# Nanobody mutations at the surface of dihydroneopterin aldolase

The nanobody covered a patch of bacterial dihydroneopterin aldolase formed by two stretches of chain. One included a short helix with its neighbouring loops and strands, and the other was mostly a loop near the C-terminus. Nothing was measured in a lab: all structures and outcomes were computed predictions.

Target sequence: MADSVFIEGLVVETVVGVYDWEREVTQSLVIDLEMAWDNRVPGHSDDVADALDYATVSGRVETCLKALRPKLLERGAEVLAGILQQEFGVTWLRLTIRKPGAVPGAKAVGVHIERGAR

Starting nanobody: QLQLVESGGGLVQPGGSLRLSCEASGFISRIMVTAWYRQAPGKQRELVAFIFTEAFIAYADSVKGRFTISRDNAKNTVYLQMNSLRPEDTAIYYCAKILIIGIGPEEYYWGKGTPVTVSS

Predicted starting complex, target first:
Amino acid sequence: MADSVFIEGLVVETVVGVYDWEREVTQSLVIDLEMAWDNRVPGHSDDVADALDYATVSGRVETCLKALRPKLLERGAEVLAGILQQEFGVTWLRLTIRKPGAVPGAKAVGVHIERGAR
Amino acid sequence: QLQLVESGGGLVQPGGSLRLSCEASGFISRIMVTAWYRQAPGKQRELVAFIFTEAFIAYADSVKGRFTISRDNAKNTVYLQMNSLRPEDTAIYYCAKILIIGIGPEEYYWGKGTPVTVSS
Repeated sequence: MADSVFIEGLVVETVVGVYDWEREVTQSLVIDLEMAWDNRVPGHSDDVADALDYATVSGRVETCLKALRPKLLERGAEVLAGILQQEFGVTWLRLTIRKPGAVPGAKAVGVHIERGAR
Repeated sequence: QLQLVESGGGLVQPGGSLRLSCEASGFISRIMVTAWYRQAPGKQRELVAFIFTEAFIAYADSVKGRFTISRDNAKNTVYLQMNSLRPEDTAIYYCAKILIIGIGPEEYYWGKGTPVTVSS
């Protein structure tokens, strides 16, 4: 199946990083997320119950990262992937977490992960 | 040798504004983070805000929406604009530059501090 639901550029404020000064403040992370979902069903039914609720997913991503306060972006990505698969029934996802401006000369640094079977 | 000089502190009424400046001289590296810390009487020093790049700025929750950190690279100066000041903002404010060398320990360089008093 090639159908998906996506969230692009979701900004989440949370504590992230290993340095002492990073642990004392929140920073902005930018999340891109693509989740396999059969959009034909909600496309025919026009019933929100058949759709992957991207507003709820976005809220859960935010609450997850805010509670997790990860040291590593890799940890944040791994935990999010598990939540999306377990709580939303997402069988395949691609997830990007970016930390803008964290390296001089780079627009952002970040991690890409892909989990599950499409 | 890196030297940091803070200025702009003083006595202000609640609701007032101050702009702190941190002027750096000597060795300055683009891999340095600039931060404002504060220490109130009897309390531990706490981070207020930092700036590394224009896209990499953060604030303590207690000051978000009221304080703005910025910089002027031509003057080697970092500013802290403090608006809507409250009595709990009373503290000595310190500028710090933090040299980030890979995964190794951070090296901190501190100014002497500039006192800010917010009282009616």

The first target stretch included Tyr19, Asp20, Trp21 and Glu24 to Gln27, and the second ran from Pro100 to Lys107. Numbering is sequential along each chain and follows no antibody scheme. Each design was made from, and compared with, the best one so far, called the parent.

## 1. F56V

Phe56 in the nanobody's CDR2 became valine. Its original contacts were unknown, because the starting design could not be placed reliably on the target. The variant ranked worse and was dropped. Its pose was also uncertain, leaving the loss unexplained.

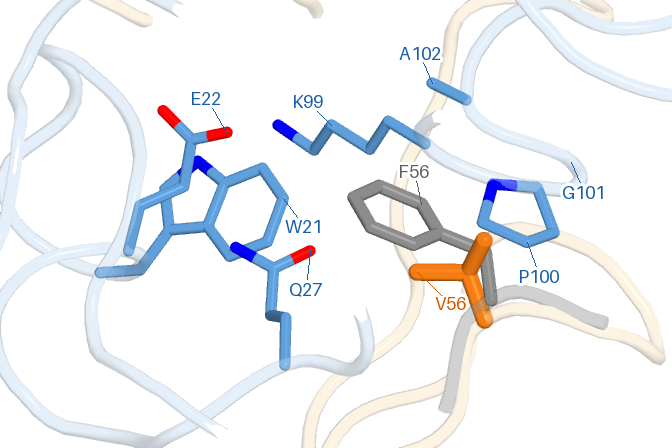
F56V, with the old side chain in gray, the new one in orange and target residues, including Trp21, Gln27 and Gly101, in blue. Each close-up shows one of several predicted models, with close polar atoms joined by dashes; a bond that most other predictions lack is treated as absent in the text.

## 2. A58Q

Glutamine replaced Ala58, another CDR2 residue with no established partner. Predicted affinity decreased, so alanine stayed. Glutamine is longer and more polar, but no dependable pose showed whether either property mattered.

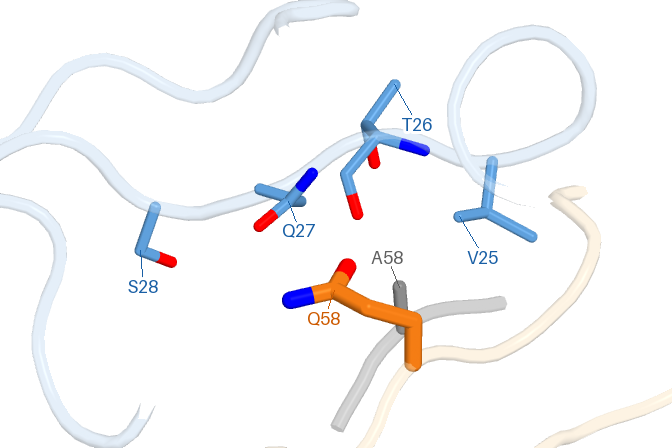
A58Q beside target Val25, Thr26, Gln27 and Ser28.

## 3. F56I

Nanobody Phe56, its contacts still unknown, was changed to isoleucine. This design ranked worse than the parent and did not settle into a clear pose. Valine and isoleucine are both hydrophobic and beta-branched, so that kind of side chain may have suited the position poorly.

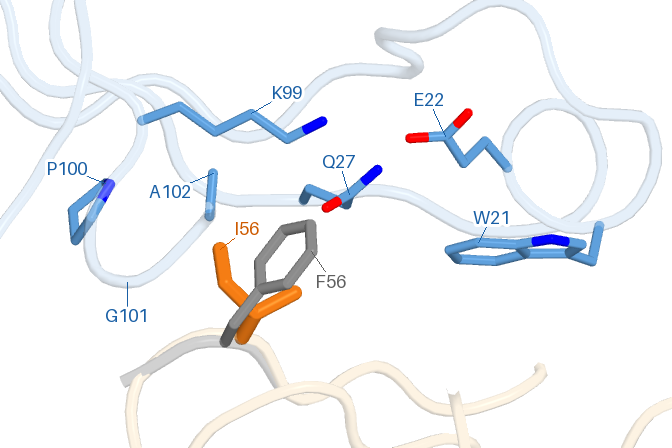
F56I with target Trp21, Gln27 and Lys99 to Ala102.

## 4. F52V and Y108N

Two aromatics of unknown role were replaced, Phe52 in CDR2 by valine and Tyr108 in CDR3 by asparagine. The modelled interface deteriorated, and both rings were retained. With the pose unresolved, the loss could not be traced to either mutation.

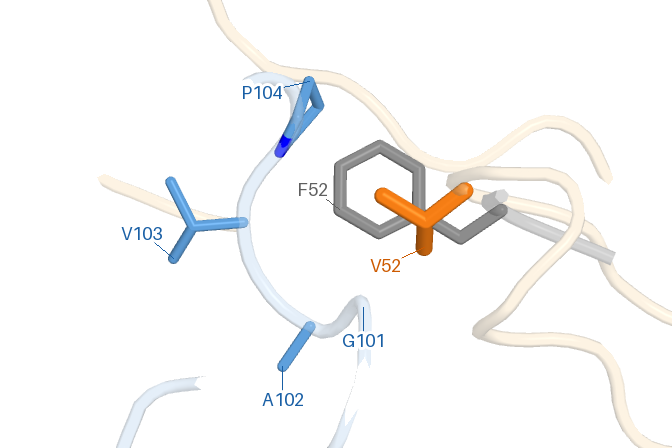
F52V near target Gly101, Ala102, Val103 and Pro104.

## 5. A58Y and E106F

Tyrosine replaced Ala58 in CDR2, and phenylalanine replaced Glu106 in CDR3. Neither original residue had assignable contacts. The pair ranked worse, leaving the start as parent. Placement was again too doubtful to suggest a cause.

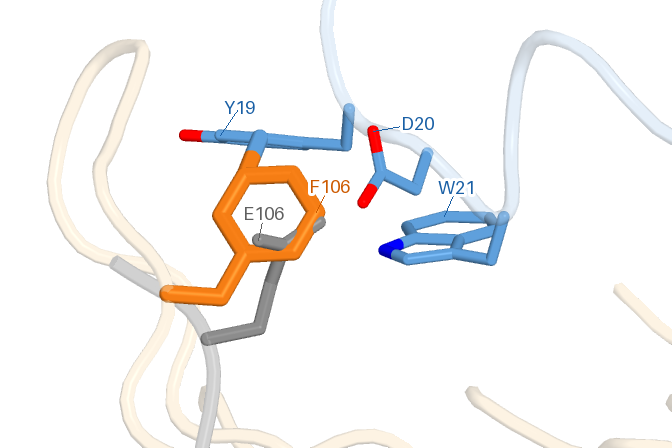
E106F alongside target Tyr19, Asp20 and Trp21.

## 6. F56N

Nanobody Phe56, still without known partners, became asparagine. The modelled interface improved, and this design became the parent.

The complex now had a credible pose, in which Asn56 hydrogen-bonded to target Gln27 and rested against target Gly101. A compact amide can both donate and accept hydrogen bonds, which phenylalanine, valine and isoleucine side chains cannot. That probably made it a better neighbour for the target's glutamine.

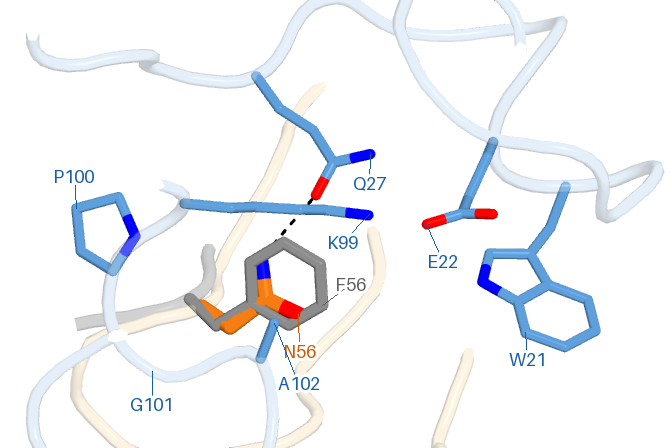
F56N among target residues including Trp21, Gln27 and Gly101.

## 7. I98G

Ile98 in CDR3, which lay against target Trp21, was reduced to glycine. Predicted affinity decreased sharply, and isoleucine was kept.

The nanobody could no longer be placed with confidence. Removing the side chain probably took hydrophobic cover from the target's indole ring, and glycine's flexibility may also have loosened the base of CDR3.

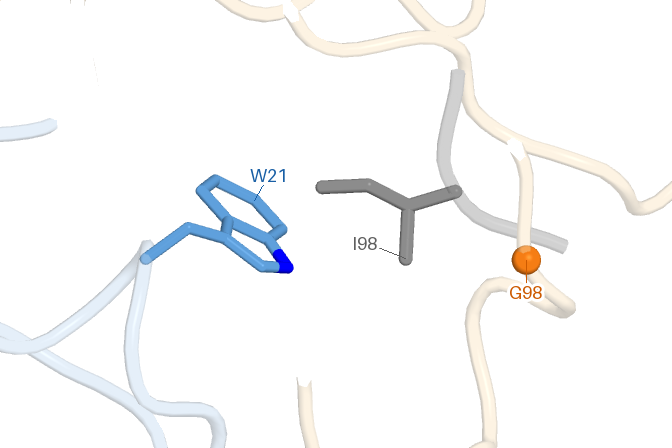
I98G next to target Trp21.

## 8. I31Y and A55L

Ile31 in CDR1, which had no consistent target contact, became tyrosine. Ala55 in CDR2, which touched target Pro100, became leucine. The design ranked better, and both mutations were carried forward.

Tyr31 reached target Pro104, while Leu55 kept the contact with Pro100. Aromatic rings often sit well against proline, and leucine offers more nonpolar surface than alanine. Either or both could have produced the gain.

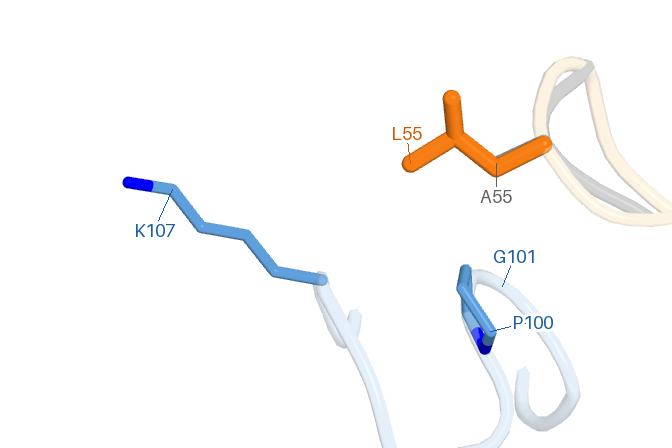
A55L with target Pro100, Gly101 and Lys107.

## 9. Y59F and P105I

Tyr59 in CDR2, which grazed target Val25 and Thr26, became phenylalanine. Pro105 in CDR3, which had no lasting contact, became isoleucine. Predicted affinity increased, making this the new parent.

The new side chains made little contact: Phe59 brushed target Val25, and Ile105 just reached target Tyr19. Elsewhere, however, the backbone of nanobody Gly102 gained a hydrogen bond to Tyr19. Nanobody Glu106 gained one to the backbone of target Asp20, although this brought two negative charges close together. Removing proline may have let CDR3 rearrange, but the two mutations were not tested separately.

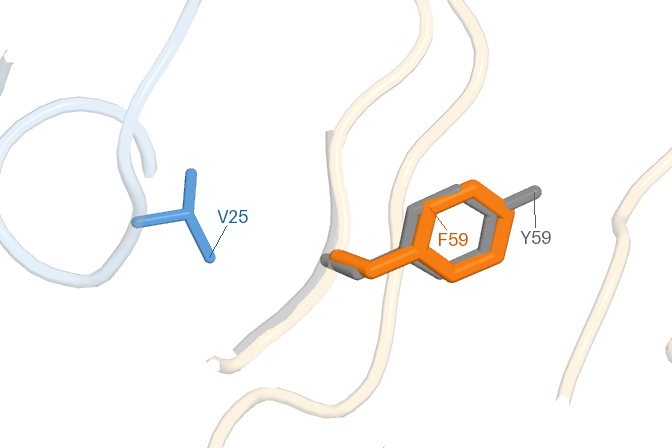
Y59F beside target Val25.

## 10. F50I and F59L

In CDR2, Phe50 became isoleucine and Phe59 became leucine. The first ring had spanned target Trp21, Val25 and Gln27, while the second had only skimmed Val25. The modelled interface deteriorated, and the parent stood.

Ile50 reached only Trp21, while Leu59 kept the marginal Val25 contact. Nanobody Leu47 lost its backbone hydrogen bond to target Glu24, and nanobody Leu55 left target Lys107. Reduced coverage at position 50 was a plausible cause, though not an isolated one.

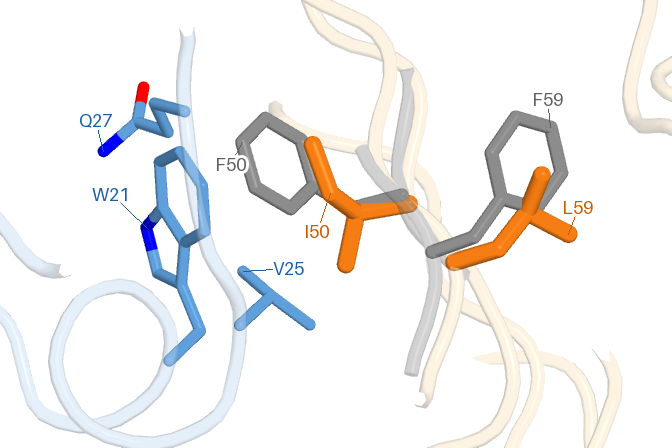
F50I and F59L with target Trp21, Val25 and Gln27.

## 11. N56F and A58N

Nanobody Asn56, which bonded to target Gln27 and touched Gly101, reverted to phenylalanine. Nanobody Ala58, which sat against target Val25, became asparagine. The design ranked far worse and was discarded.

Phe56 touched target Trp21, Gln27, Lys99, Gly101 and Ala102, and Asn58 met Val25 and Gln27. Yet the hydrogen bond to Gln27 was gone, and nanobody Phe50 and Thr53 lost their packing against Gln27 and Gly101, respectively. Nanobody Leu55 shifted from target Pro100 to Gly101, and nanobody Glu106 gained a hydrogen bond to Trp21. The ring's broad contact apparently came at the cost of a polar pairing and its neighbours' fit. That reading agreed with design 6, although A58N may have contributed.

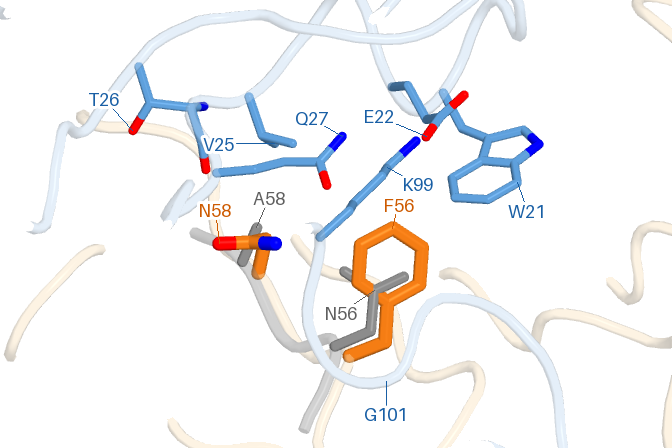
N56F and A58N amid target residues including Trp21, Val25, Gln27 and Gly101.

## 12. R30G and G104I

Arg30 in CDR1, which lay against target Pro104 and hydrogen-bonded to its backbone, became glycine. Gly104 in CDR3, at the edge of target Val18 and Tyr19, became isoleucine. Predicted affinity decreased, and neither mutation was kept.

Neither new residue held a steady target contact. Nanobody Ile105 settled onto target Tyr19 and Trp21, but both CDR3 hydrogen bonds gained in design 9 disappeared, as did the packing of Glu106 against Tyr19. A bulky replacement for glycine may have reshaped CDR3, and the lost CDR1 contact could also have mattered.

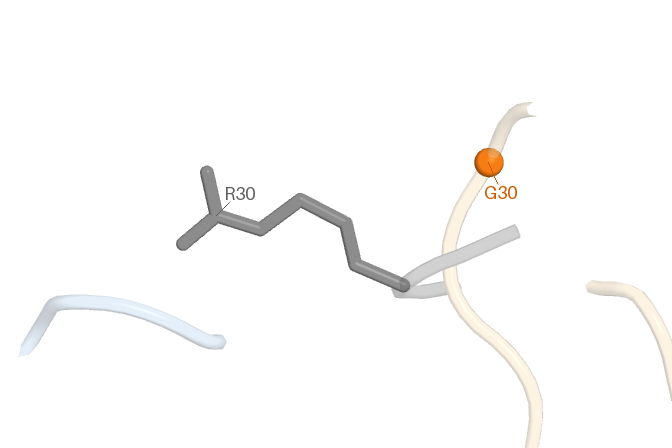
R30G, with the old binder laid onto the new pose and no target residue near enough to draw.

## 13. F52L and N56S

Leucine replaced nanobody Phe52, which covered target Ala102 and Pro104. Serine replaced nanobody Asn56, the partner of target Gln27 and Gly101. The result ranked worse, so the parent remained.

Leu52 kept both contacts. Ser56 still touched Gly101 but made no bond to Gln27, perhaps because it was too short. Nanobody Thr53 and Leu55 also lost their packing against target Gly101 and Pro100, respectively. Polarity alone may not have sufficed at position 56, though F52L could have shared the blame.

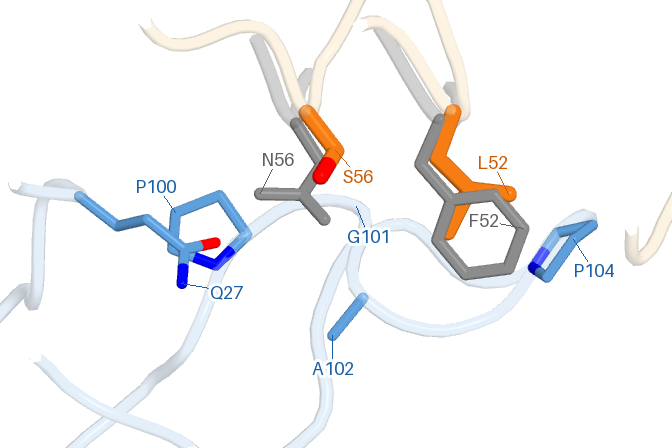
N56S and F52L with target Gln27, Gly101, Ala102 and Pro104.

## 14. F52L and I105W

Nanobody Phe52, against target Ala102 and Pro104, again became leucine. Nanobody Ile105, in light contact with target Tyr19, became tryptophan. The modelled interface deteriorated greatly, and the pair was dropped.

Leu52 retained its partners, but Trp105 found no stable one. Nanobody Glu106 lost its bond to the target Asp20 backbone, and nanobody Leu55 parted from target Lys107. The large indole may have disturbed CDR3. Since both designs containing F52L fell behind, leucine could not be assumed harmless either.

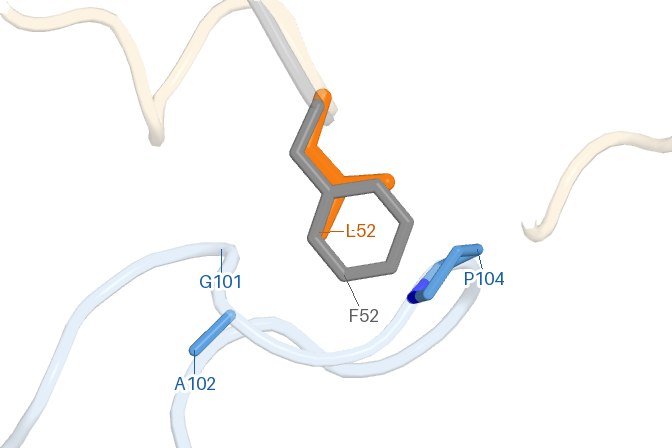
F52L near target Gly101, Ala102 and Pro104.

## 15. R30H

Histidine replaced nanobody Arg30, which touched target Pro104 and bonded to its backbone. Predicted affinity was essentially unchanged, and the parent stayed. His30 preserved the packing without the hydrogen bond, suggesting that the bond added little.

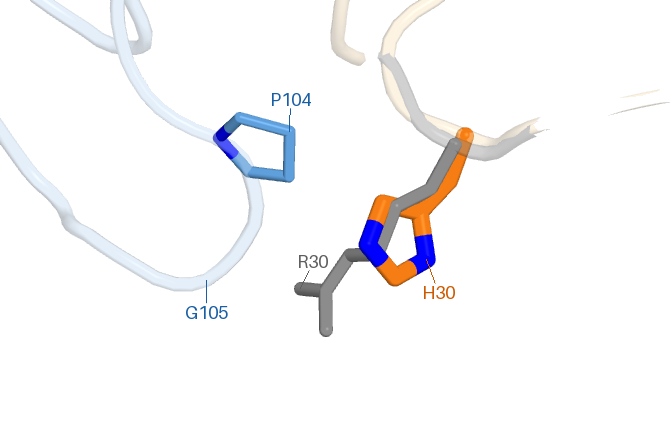
R30H beside target Pro104 and Gly105.

## 16. R30I

The same Arg30, with its packing and hydrogen bond at target Pro104, became isoleucine. The design ranked about level with the parent, which was retained. Ile30 also leaned on Pro104. Contact with the proline therefore seemed sufficient here, with no need for a positive charge.

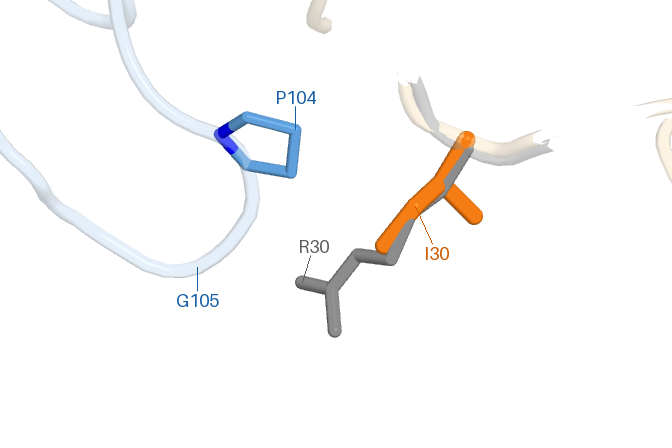
R30I with target Pro104 and Gly105.

## 17. Y31V and G104W

Nanobody Tyr31, which rested on target Pro104, became valine. Nanobody Gly104, which grazed target Val18 and Tyr19, became tryptophan. Predicted affinity decreased steeply, and both mutations were rejected.

Val31 had no steady contact, and Trp104 only brushed Tyr19. Nanobody Glu106 lost both its packing against Tyr19 and its bond to the target Asp20 backbone, as in design 12. The repetition suggested that CDR3 relied on glycine's small size or backbone freedom, but both designs had also given up a CDR1 contact.

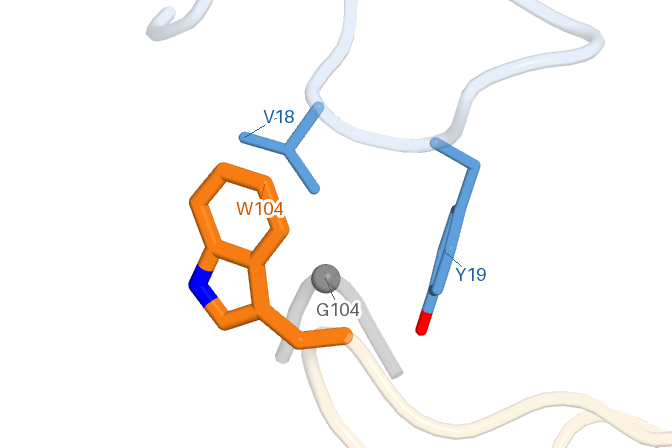
G104W next to target Val18 and Tyr19.

## 18. R30H and F50L

Nanobody Arg30, the partner of target Pro104, became histidine. Nanobody Phe50, lying across target Trp21, Val25 and Gln27, became leucine. The combination ranked worse and was not kept.

His30 still touched Pro104, without the hydrogen bond, while Leu50 fell short of Gln27. Nanobody Leu47 lost its Trp21 contact and its bond to target Glu24. Nanobody Phe52 exchanged target Ala102 for Trp21, and nanobody Glu106 gained packing against target Asp20. Because R30H alone had been neutral, F50L was the likely cause. As in design 10, an aliphatic side chain seemed unable to match the ring's reach.

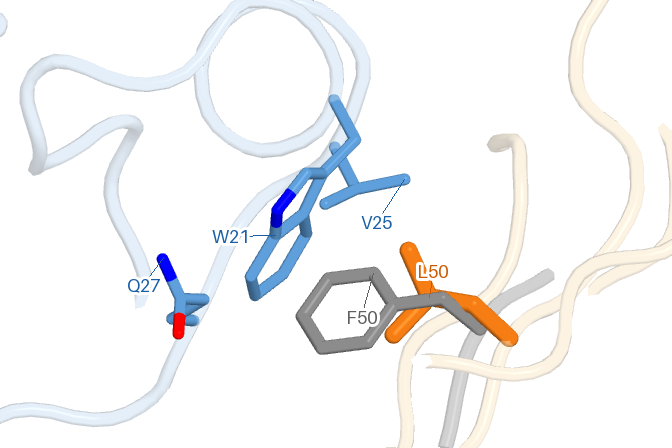
F50L with target Trp21, Val25 and Gln27.

## The best design and what the target favored

Design 9 was the best overall, carrying I31Y, A55L, F56N, Y59F and P105I. It ranked far better than the start, although its interface was predicted with only moderate confidence.

Final nanobody: QLQLVESGGGLVQPGGSLRLSCEASGFISRYMVTAWYRQAPGKQRELVAFIFTELNIAFADSVKGRFTISRDNAKNTVYLQMNSLRPEDTAIYYCAKILIIGIGIEEYYWGKGTPVTVSS

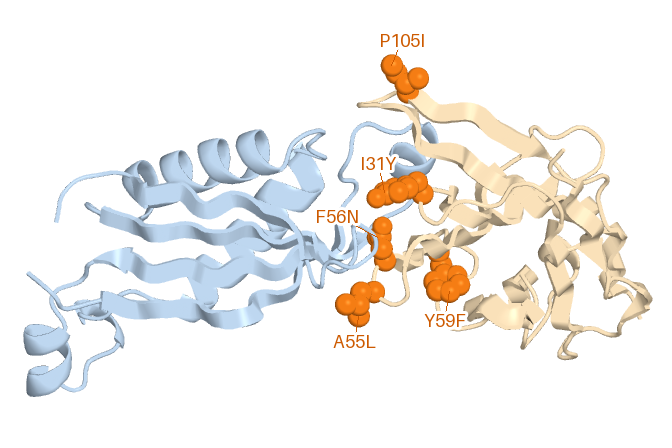
The whole final complex, with the target in pale blue, the binder in pale orange and side chains that differ from the start as orange spheres.

The predictions favored hydrophobic cover around target Trp21, supplied by nanobody Val33, Leu47, Phe50, Ile98 and Ile100. The evidence was strongest for keeping Ile98 and an aromatic ring at position 50. Beside this cluster, position 56 did best with asparagine, a small amide able to bond to target Gln27.

Along the target loop from Pro100 to Pro104, the preferred nanobody presented Tyr31, Phe52 and Leu55, though these positions were varied only in paired mutations. Position 30 accepted arginine, histidine or isoleucine. In CDR3, Gly104 and Ile105 accompanied hydrogen bonds from Gly102 and Glu106 to target Tyr19 and Asp20. Further bonds, from nanobody Leu47, Thr53 and Lys64 to target Glu24, Gly101 and Thr26, were never tested directly.

The predictions argued against hydrophobic residues at nanobody position 56, glycine at 98 and aliphatic replacements at 50. With less certainty, they also disfavored enlarging Ala58, removing the rings at 31 and 52, adding bulk at 104 and placing tryptophan at 105.